# Designing a minibinder against dephospho-CoA kinase

The target was dephospho-CoA kinase from Bacillota.

Target sequence: MFKLPKKKIIGITGTMGSGKSQVGKILSEQYSVLDCDRVNAELLLPNRKGFEELKERKLIKIDEDGYLDKKQLSFDMFQDKMIKKEVENILHPLIFQEMNAWIENQKDGLVFIEMPLLFEIGAQDHFDSIWCVVTKRNIALERLTKYRHIDTQEAMKRITKQMSEEKKASLSDVVIYNNGTLKELKQTIAQMVEREKSWS

Starting binder sequence: EELTDDEKFLIKTLVSLPEIRKKFLGGGGEPTKEDLKKFIKYFLENKEDFEEELFILYKLNLFGSFEDEDDFVDYLNDIAESN

Structure prediction before any mutation:
Amino acid sequence: MFKLPKKKIIGITGTMGSGKSQVGKILSEQYSVLDCDRVNAELLLPNRKGFEELKERKLIKIDEDGYLDKKQLSFDMFQDKMIKKEVENILHPLIFQEMNAWIENQKDGLVFIEMPLLFEIGAQDHFDSIWCVVTKRNIALERLTKYRHIDTQEAMKRITKQMSEEKKASLSDVVIYNNGTLKELKQTIAQMVEREKSWS
Amino acid sequence: EELTDDEKFLIKTLVSLPEIRKKFLGGGGEPTKEDLKKFIKYFLENKEDFEEELFILYKLNLFGSFEDEDDFVDYLNDIAESN
Repeated sequence: MFKLPKKKIIGITGTMGSGKSQVGKILSEQYSVLDCDRVNAELLLPNRKGFEELKERKLIKIDEDGYLDKKQLSFDMFQDKMIKKEVENILHPLIFQEMNAWIENQKDGLVFIEMPLLFEIGAQDHFDSIWCVVTKRNIALERLTKYRHIDTQEAMKRITKQMSEEKKASLSDVVIYNNGTLKELKQTIAQMVEREKSWS
Repeated sequence: EELTDDEKFLIKTLVSLPEIRKKFLGGGGEPTKEDLKKFIKYFLENKEDFEEELFILYKLNLFGSFEDEDDFVDYLNDIAESN
């Protein structure tokens, strides 16, 4: 155990549909795992910090039951990038505050944080190690060629255009390939956890 | 064609994206359920270009409680495959 008060904080990311949440579910059987999307959802409940700050800034509408009008907020953020930025500038610091408080309360020396947009929001410096969950490349190629009108060269161009997943993998410390059975995935995760424990 | 309120909202939201408008705004009429299917299919096929938008919809739980991101993607695929 290095520096007793400091925990090793592992961020888990990946593109939507990669199976990142399945990795988190497996880890949660033995380790502390925080889902930042649930933190965000809780901050938007009535009388919570995110809800109250957005309400004070007049960025949300409230329905008859006292809850956030989610459809209106979603539409406003989609059509107006300044509203999106303003909402995110309020919510992102609150999410990190809740994340840090949660980390401090964990008993384990190794904790995991699920954060799908980890790189997009520039959160890399919050983590000691970053895991990227990746779908097999030939599965992506098979999907494109199944439309029959995309030859192999065009399909390869589109796979290269999926650089956000490959870029995330290249910027990550560990890549988890989610290509096989649940048993294989569990074994891979167990191996990577042991490597994290043996390396600083 | 009978669009649900959620499908009407999806159409309204997706056509607010310039790339969707540019690619599909040729006919001038009211978008149909077949248009929604095309919008969602394009959106999912290019999801790396729309990742933040996908997470806005997901994080806000606009159409119900999703257990995870894969459930949300399945919901969108179901719409795209329906008719």

All structures and outcomes here were computed rather than measured, and real binding may differ.

1. Carrying E53I, the binder was predicted to be weaker than the starting design, the initial running best. Glu53, in binder helix 3, had rested against the target's Phe78, and with isoleucine the model found no reliable binding arrangement. An aromatic neighbor was evidently no guarantee that a hydrophobic replacement would fit.

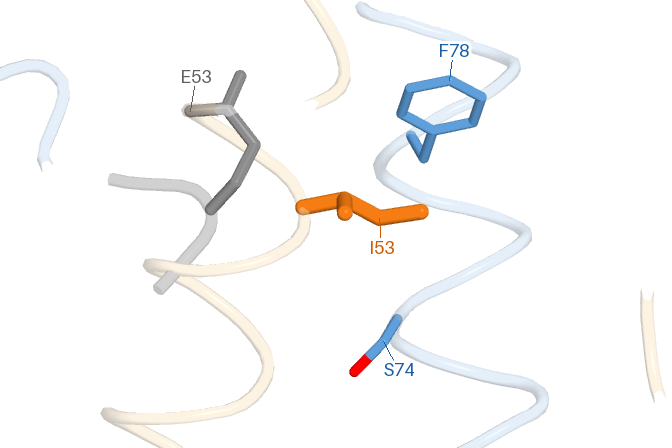
E53I beside target Ser74 and Phe78, with the old side chain in gray, the new one in orange and target residues in blue. Dashes in these pictures mark polar contacts in a single prediction; only those that persist from model to model count as bonds in the text.

2. With D6Q in place, the running best was expected to be roughly matched. Asp6 in binder helix 1 had formed a salt bridge with target Lys71, which the neutral glutamine only grazed. That charge pair seemed to contribute little, and the mutation was not kept.

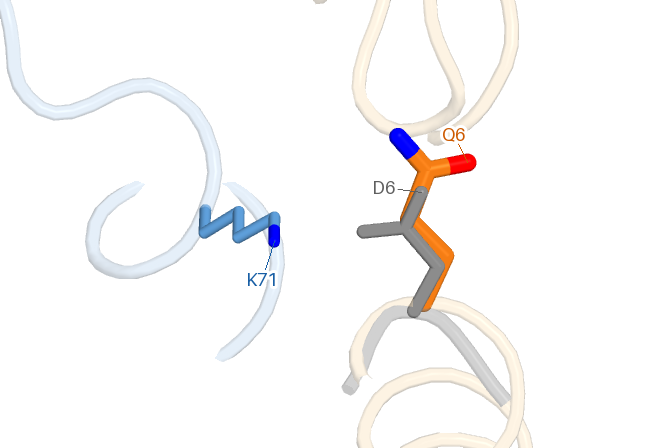
D6Q next to target Lys71.

3. With E48R and E52K, the target was predicted to be held more weakly. In binder helix 3, Glu48 had touched target Ser164, and Glu52 had made a salt bridge with target Lys84. The variant could not be placed with confidence. Repulsion from Lys84 was a plausible cause, though neither charge reversal was tested alone.

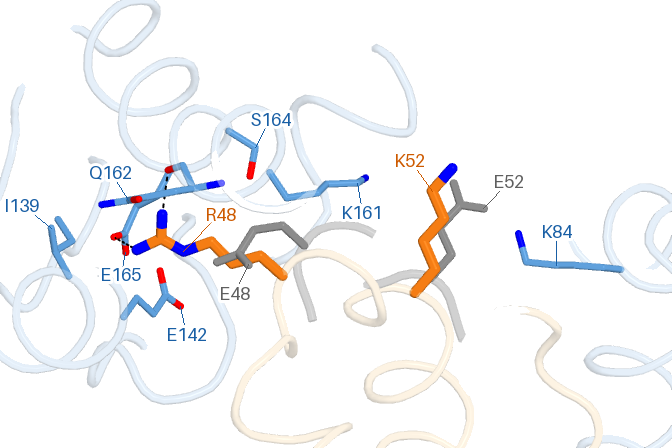
E48R and E52K with nearby target residues, including Lys84, Ser164 and Glu165.

4. Per the model, binding after N61G moved upward, and this variant became the running best. Asn61, near the end of binder helix 3, had only brushed target Lys70, and glycine sat lightly against target Lys70, Lys71 and Ser74. Some contacts elsewhere were lost, so contacts alone did not explain the gain. Glycine may have relieved crowding or allowed a more favorable backbone turn.

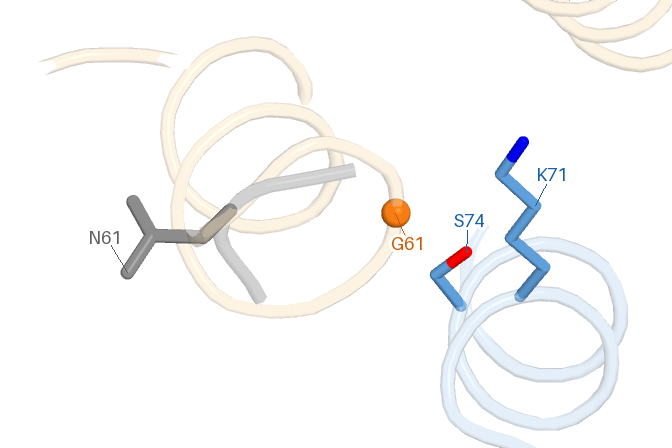
N61G near target Lys71 and Ser74, with the old binder laid onto the new pose.

5. Next came E45M, which left predicted affinity about level with the running best. Glu45 in binder helix 3 had skimmed target Arg158 and Lys161, while methionine found no lasting partner. The position looked peripheral, and glutamate stayed.

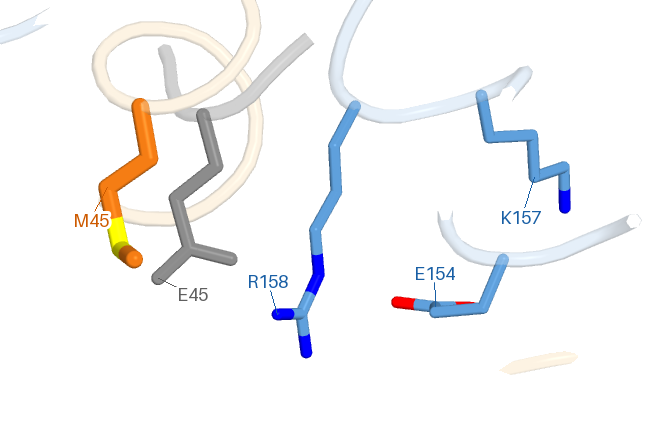
E45M near target Glu154, Lys157 and Arg158.

6. Carrying K12A and F72Q, the binder was predicted to be far weaker than the running best. Binder Lys12 in helix 1 had lain against target Phe75, and binder Phe72 in helix 4 against target Met16. No convincing complex emerged. Both mutations removed nonpolar surface, so either or both could have been responsible.

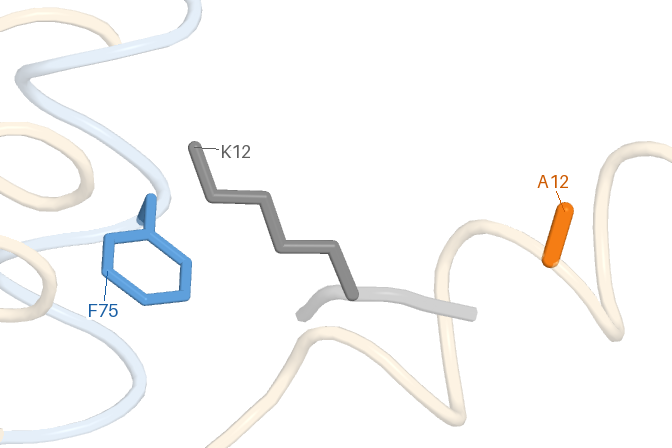
K12A beside target Phe75, with the variant laid onto the earlier design's pose.

7. With F9I in place, the running best was expected to remain the better binder by far. Phe9 in binder helix 1 had leaned on target Lys71, and the variant's placement became uncertain. A flat ring can cover a lysine's hydrocarbon stem, which the shorter, branched isoleucine perhaps could not do.

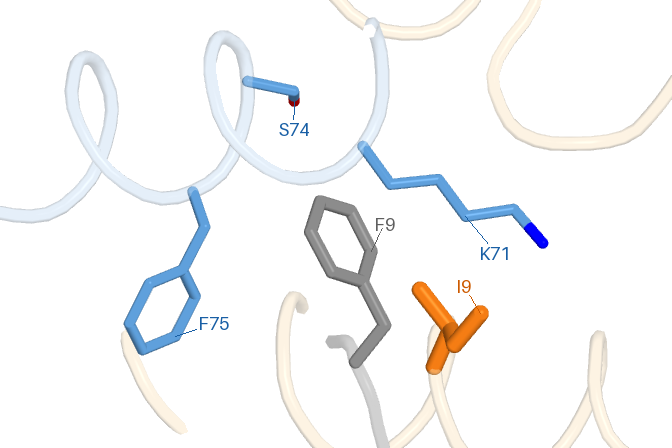
F9I with target Lys71, Ser74 and Phe75.

8. With L54E and E67Q, the modelled hold on the target was weaker. Binder position 54, in helix 3, still touched target Met16, while loop position 67 traded a glancing contact with target Lys25 for one with Arg38. New hydrogen bonds elsewhere did not compensate. Setting a charge against nonpolar methionine may have been costly, although L54E was not tested separately.

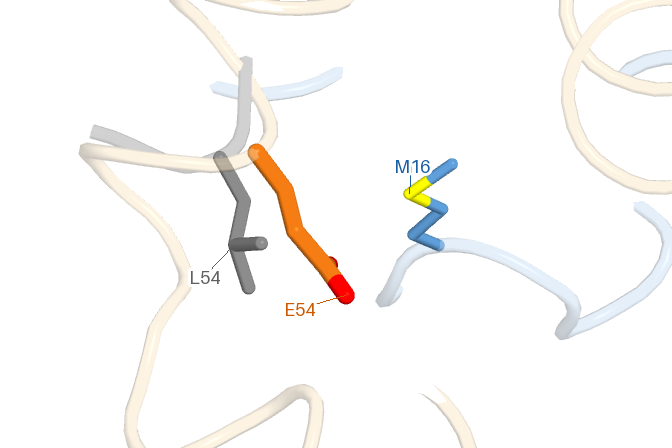
L54E against target Met16.

9. Per the model, binding after F55M moved sharply upward, and the mutation joined N61G in the running best. Like the phenylalanine before it, Met55 in binder helix 3 nestled against target Met16, Pro116 and Leu117. Nearby, binder Leu60 shifted from target Ser74 to Met77. The slimmer, flexible methionine probably fitted the same hydrophobic patch more comfortably than a rigid ring.

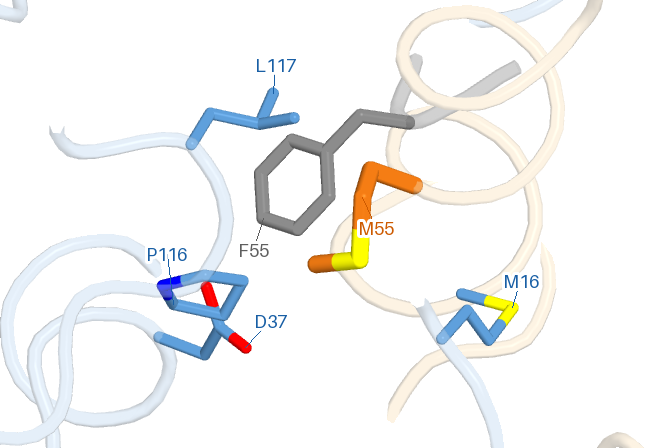
F55M among target Met16, Asp37, Pro116 and Leu117.

10. Next was D68P, which greatly lowered predicted affinity relative to the running best. Asp68, in the loop before binder helix 4, had rested on target Ser21, which proline scarcely reached. Aspartate often stabilizes the start of a helix, so losing that role or stiffening the loop may have mattered too.

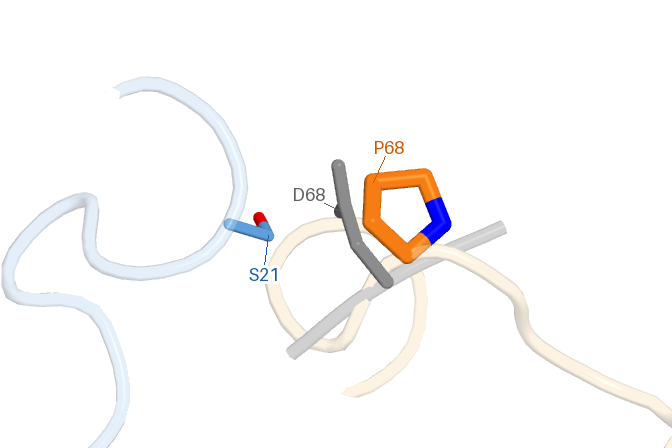
D68P beside target Ser21.

11. Carrying L57E, the binder was computed to be much weaker than the running best. Leu57 in binder helix 3 had pressed against target Phe78, and with glutamate the model could not settle on a complex. Burying a charge against that ring was probably unfavorable.

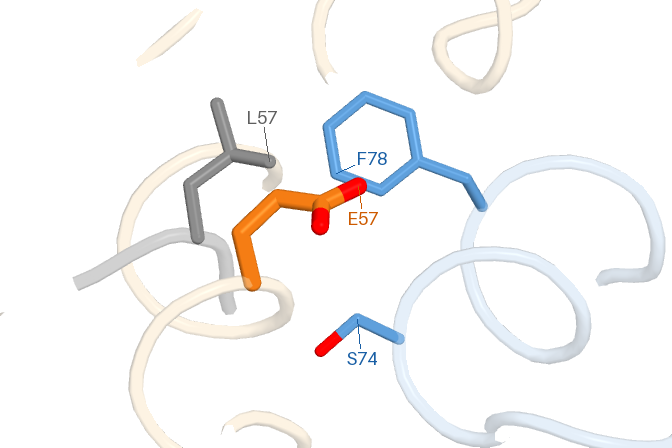
L57E near target Ser74 and Phe78, with the variant laid onto the earlier design's pose.

12. With T13F in place, the running best was predicted to stay far ahead. Thr13 in binder helix 1 had been tucked against target Phe75 and Phe78, whereas the variant had no dependable placement. There was probably too little room for another ring.

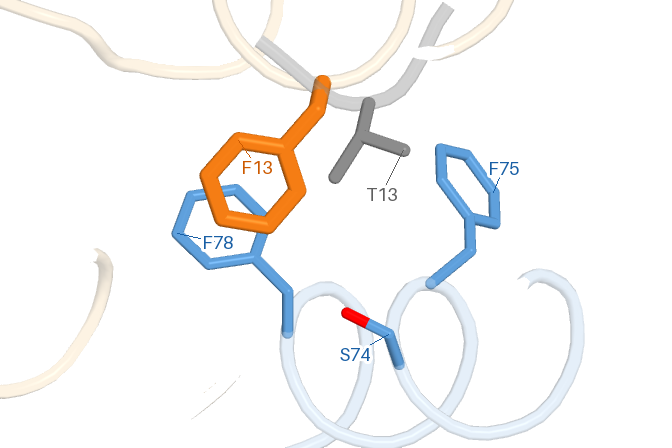
T13F with target Ser74, Phe75 and Phe78.

13. With Y58S, the target was expected to be held far more weakly. Tyr58 in binder helix 3 had made only light contact with target Met16 and Asp37, yet serine left the docking uncertain. Those contacts hardly explained so large a loss. The ring may have supported the binder's own fold.

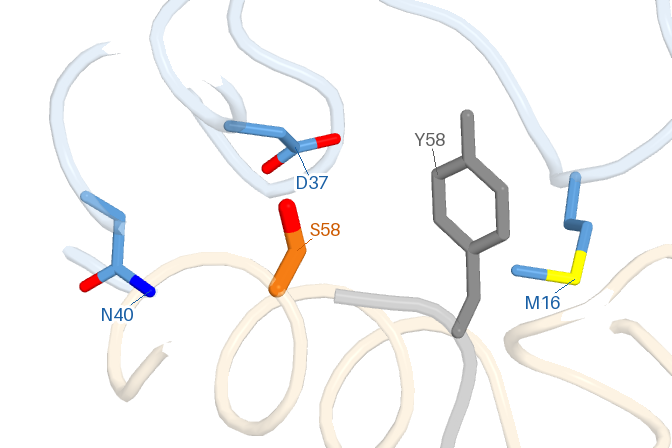
Y58S near target Met16, Asp37 and Asn40, with the variant laid onto the earlier design's pose.

14. Per the model, binding after E52L and L54F moved steeply downward. In binder helix 3, Leu52 touched target Leu117 and Glu120 but gave up glutamate's salt bridge to target Lys84. Binder position 54 stayed on target Met16, while helix 1 lost some contact with target Phe75 and Phe78. The missing charge, the added bulk or both might have unsettled the interface.

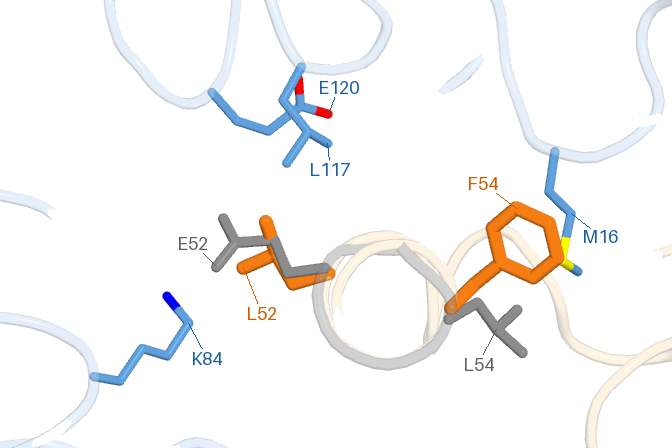
E52L and L54F with target Met16, Lys84, Leu117 and Glu120.

15. Then came E34K and L60F, which raised predicted affinity and were both carried into the running best. Binder position 34 had no stable target contact before or after. Further along helix 3, Leu60 had rested on target Met77, whereas Phe60 also reached target Asn40, Leu44, Leu73, Ser74 and Leu91. Filling this largely hydrophobic pocket was a plausible explanation, but only the pair was tested.

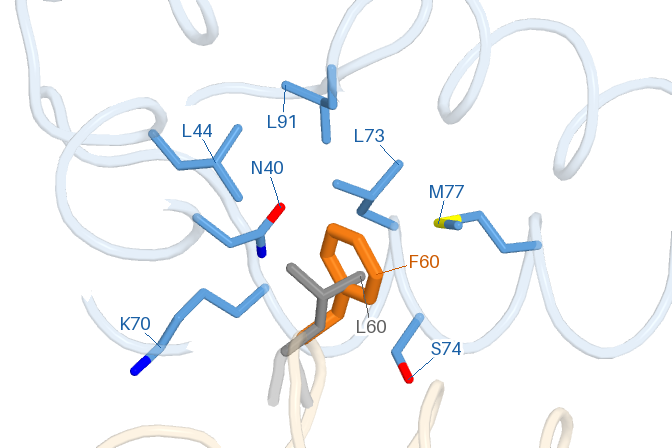
L60F among target Asn40, Leu44, Lys70, Leu73, Ser74, Met77 and Leu91.

16. Carrying K47G and F50I, the binder was predicted to be about as strong as the running best, and neither mutation was kept. In binder helix 3, Gly47 lost lysine's hydrogen bond to the backbone of target Met16, and position 50 had no persistent target contact either way. New hydrogen bonds to target Lys71 and Gly17 elsewhere may have offset the loss.

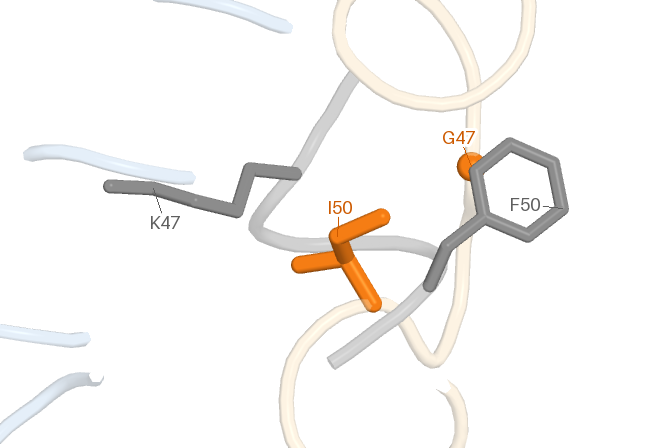
K47G and F50I, with the old binder laid onto the new pose.

17. With G61V in place, the running best was expected to be much the better binder. The backbone of binder Gly61 had hydrogen-bonded to target Ser74, while valine lost that bond and leaned on target Lys71. Glycine had now outperformed both asparagine and valine, suggesting that this helix end needed its small size or backbone freedom.

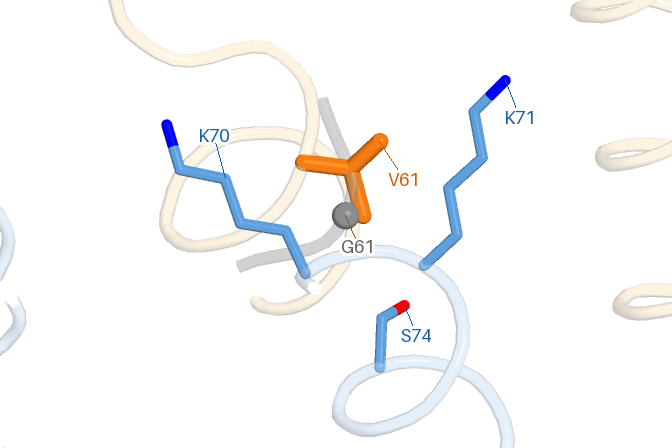
G61V beside target Lys70, Lys71 and Ser74.

The best design overall was variant 15, which combined E34K, F55M, L60F and N61G and was predicted to bind far better than the start.

Final binder sequence: EELTDDEKFLIKTLVSLPEIRKKFLGGGGEPTKKDLKKFIKYFLENKEDFEEELMILYKFGLFGSFEDEDDFVDYLNDIAESN

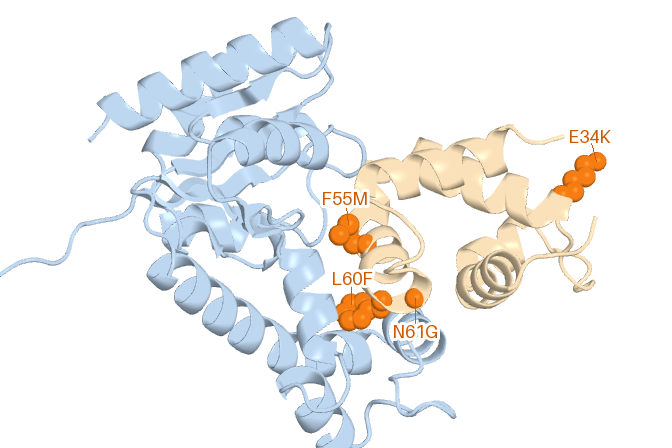
The whole final complex, with the target in pale blue, the binder in pale orange and side chains that differ from the start as orange spheres.

The predictions favored a binder whose helix 3 matched the shape of the target's hydrophobic patches. That meant flexible methionine at binder position 55 against target Met16, Pro116 and Leu117, and glycine at binder position 61 beside target Ser74. Phenylalanine at binder position 60, tested only alongside E34K, filled the pocket around target Leu44, Leu73, Met77 and Leu91.

Around that center, the model preferred the binder's original residues: compact Thr13, nonpolar Leu57 and Glu53 at target Phe78, aromatic Phe9 and Tyr58, and Asp68 in the loop. Paired mutations gave less direct support for keeping binder Leu54 and Phe72 on target Met16, and acidic binder Glu52 opposite target Lys84. The predictions argued against adding charge at binder position 57, bulk at 13, a side chain at 61 or proline at 68, and against removing the rings at 9 and 58.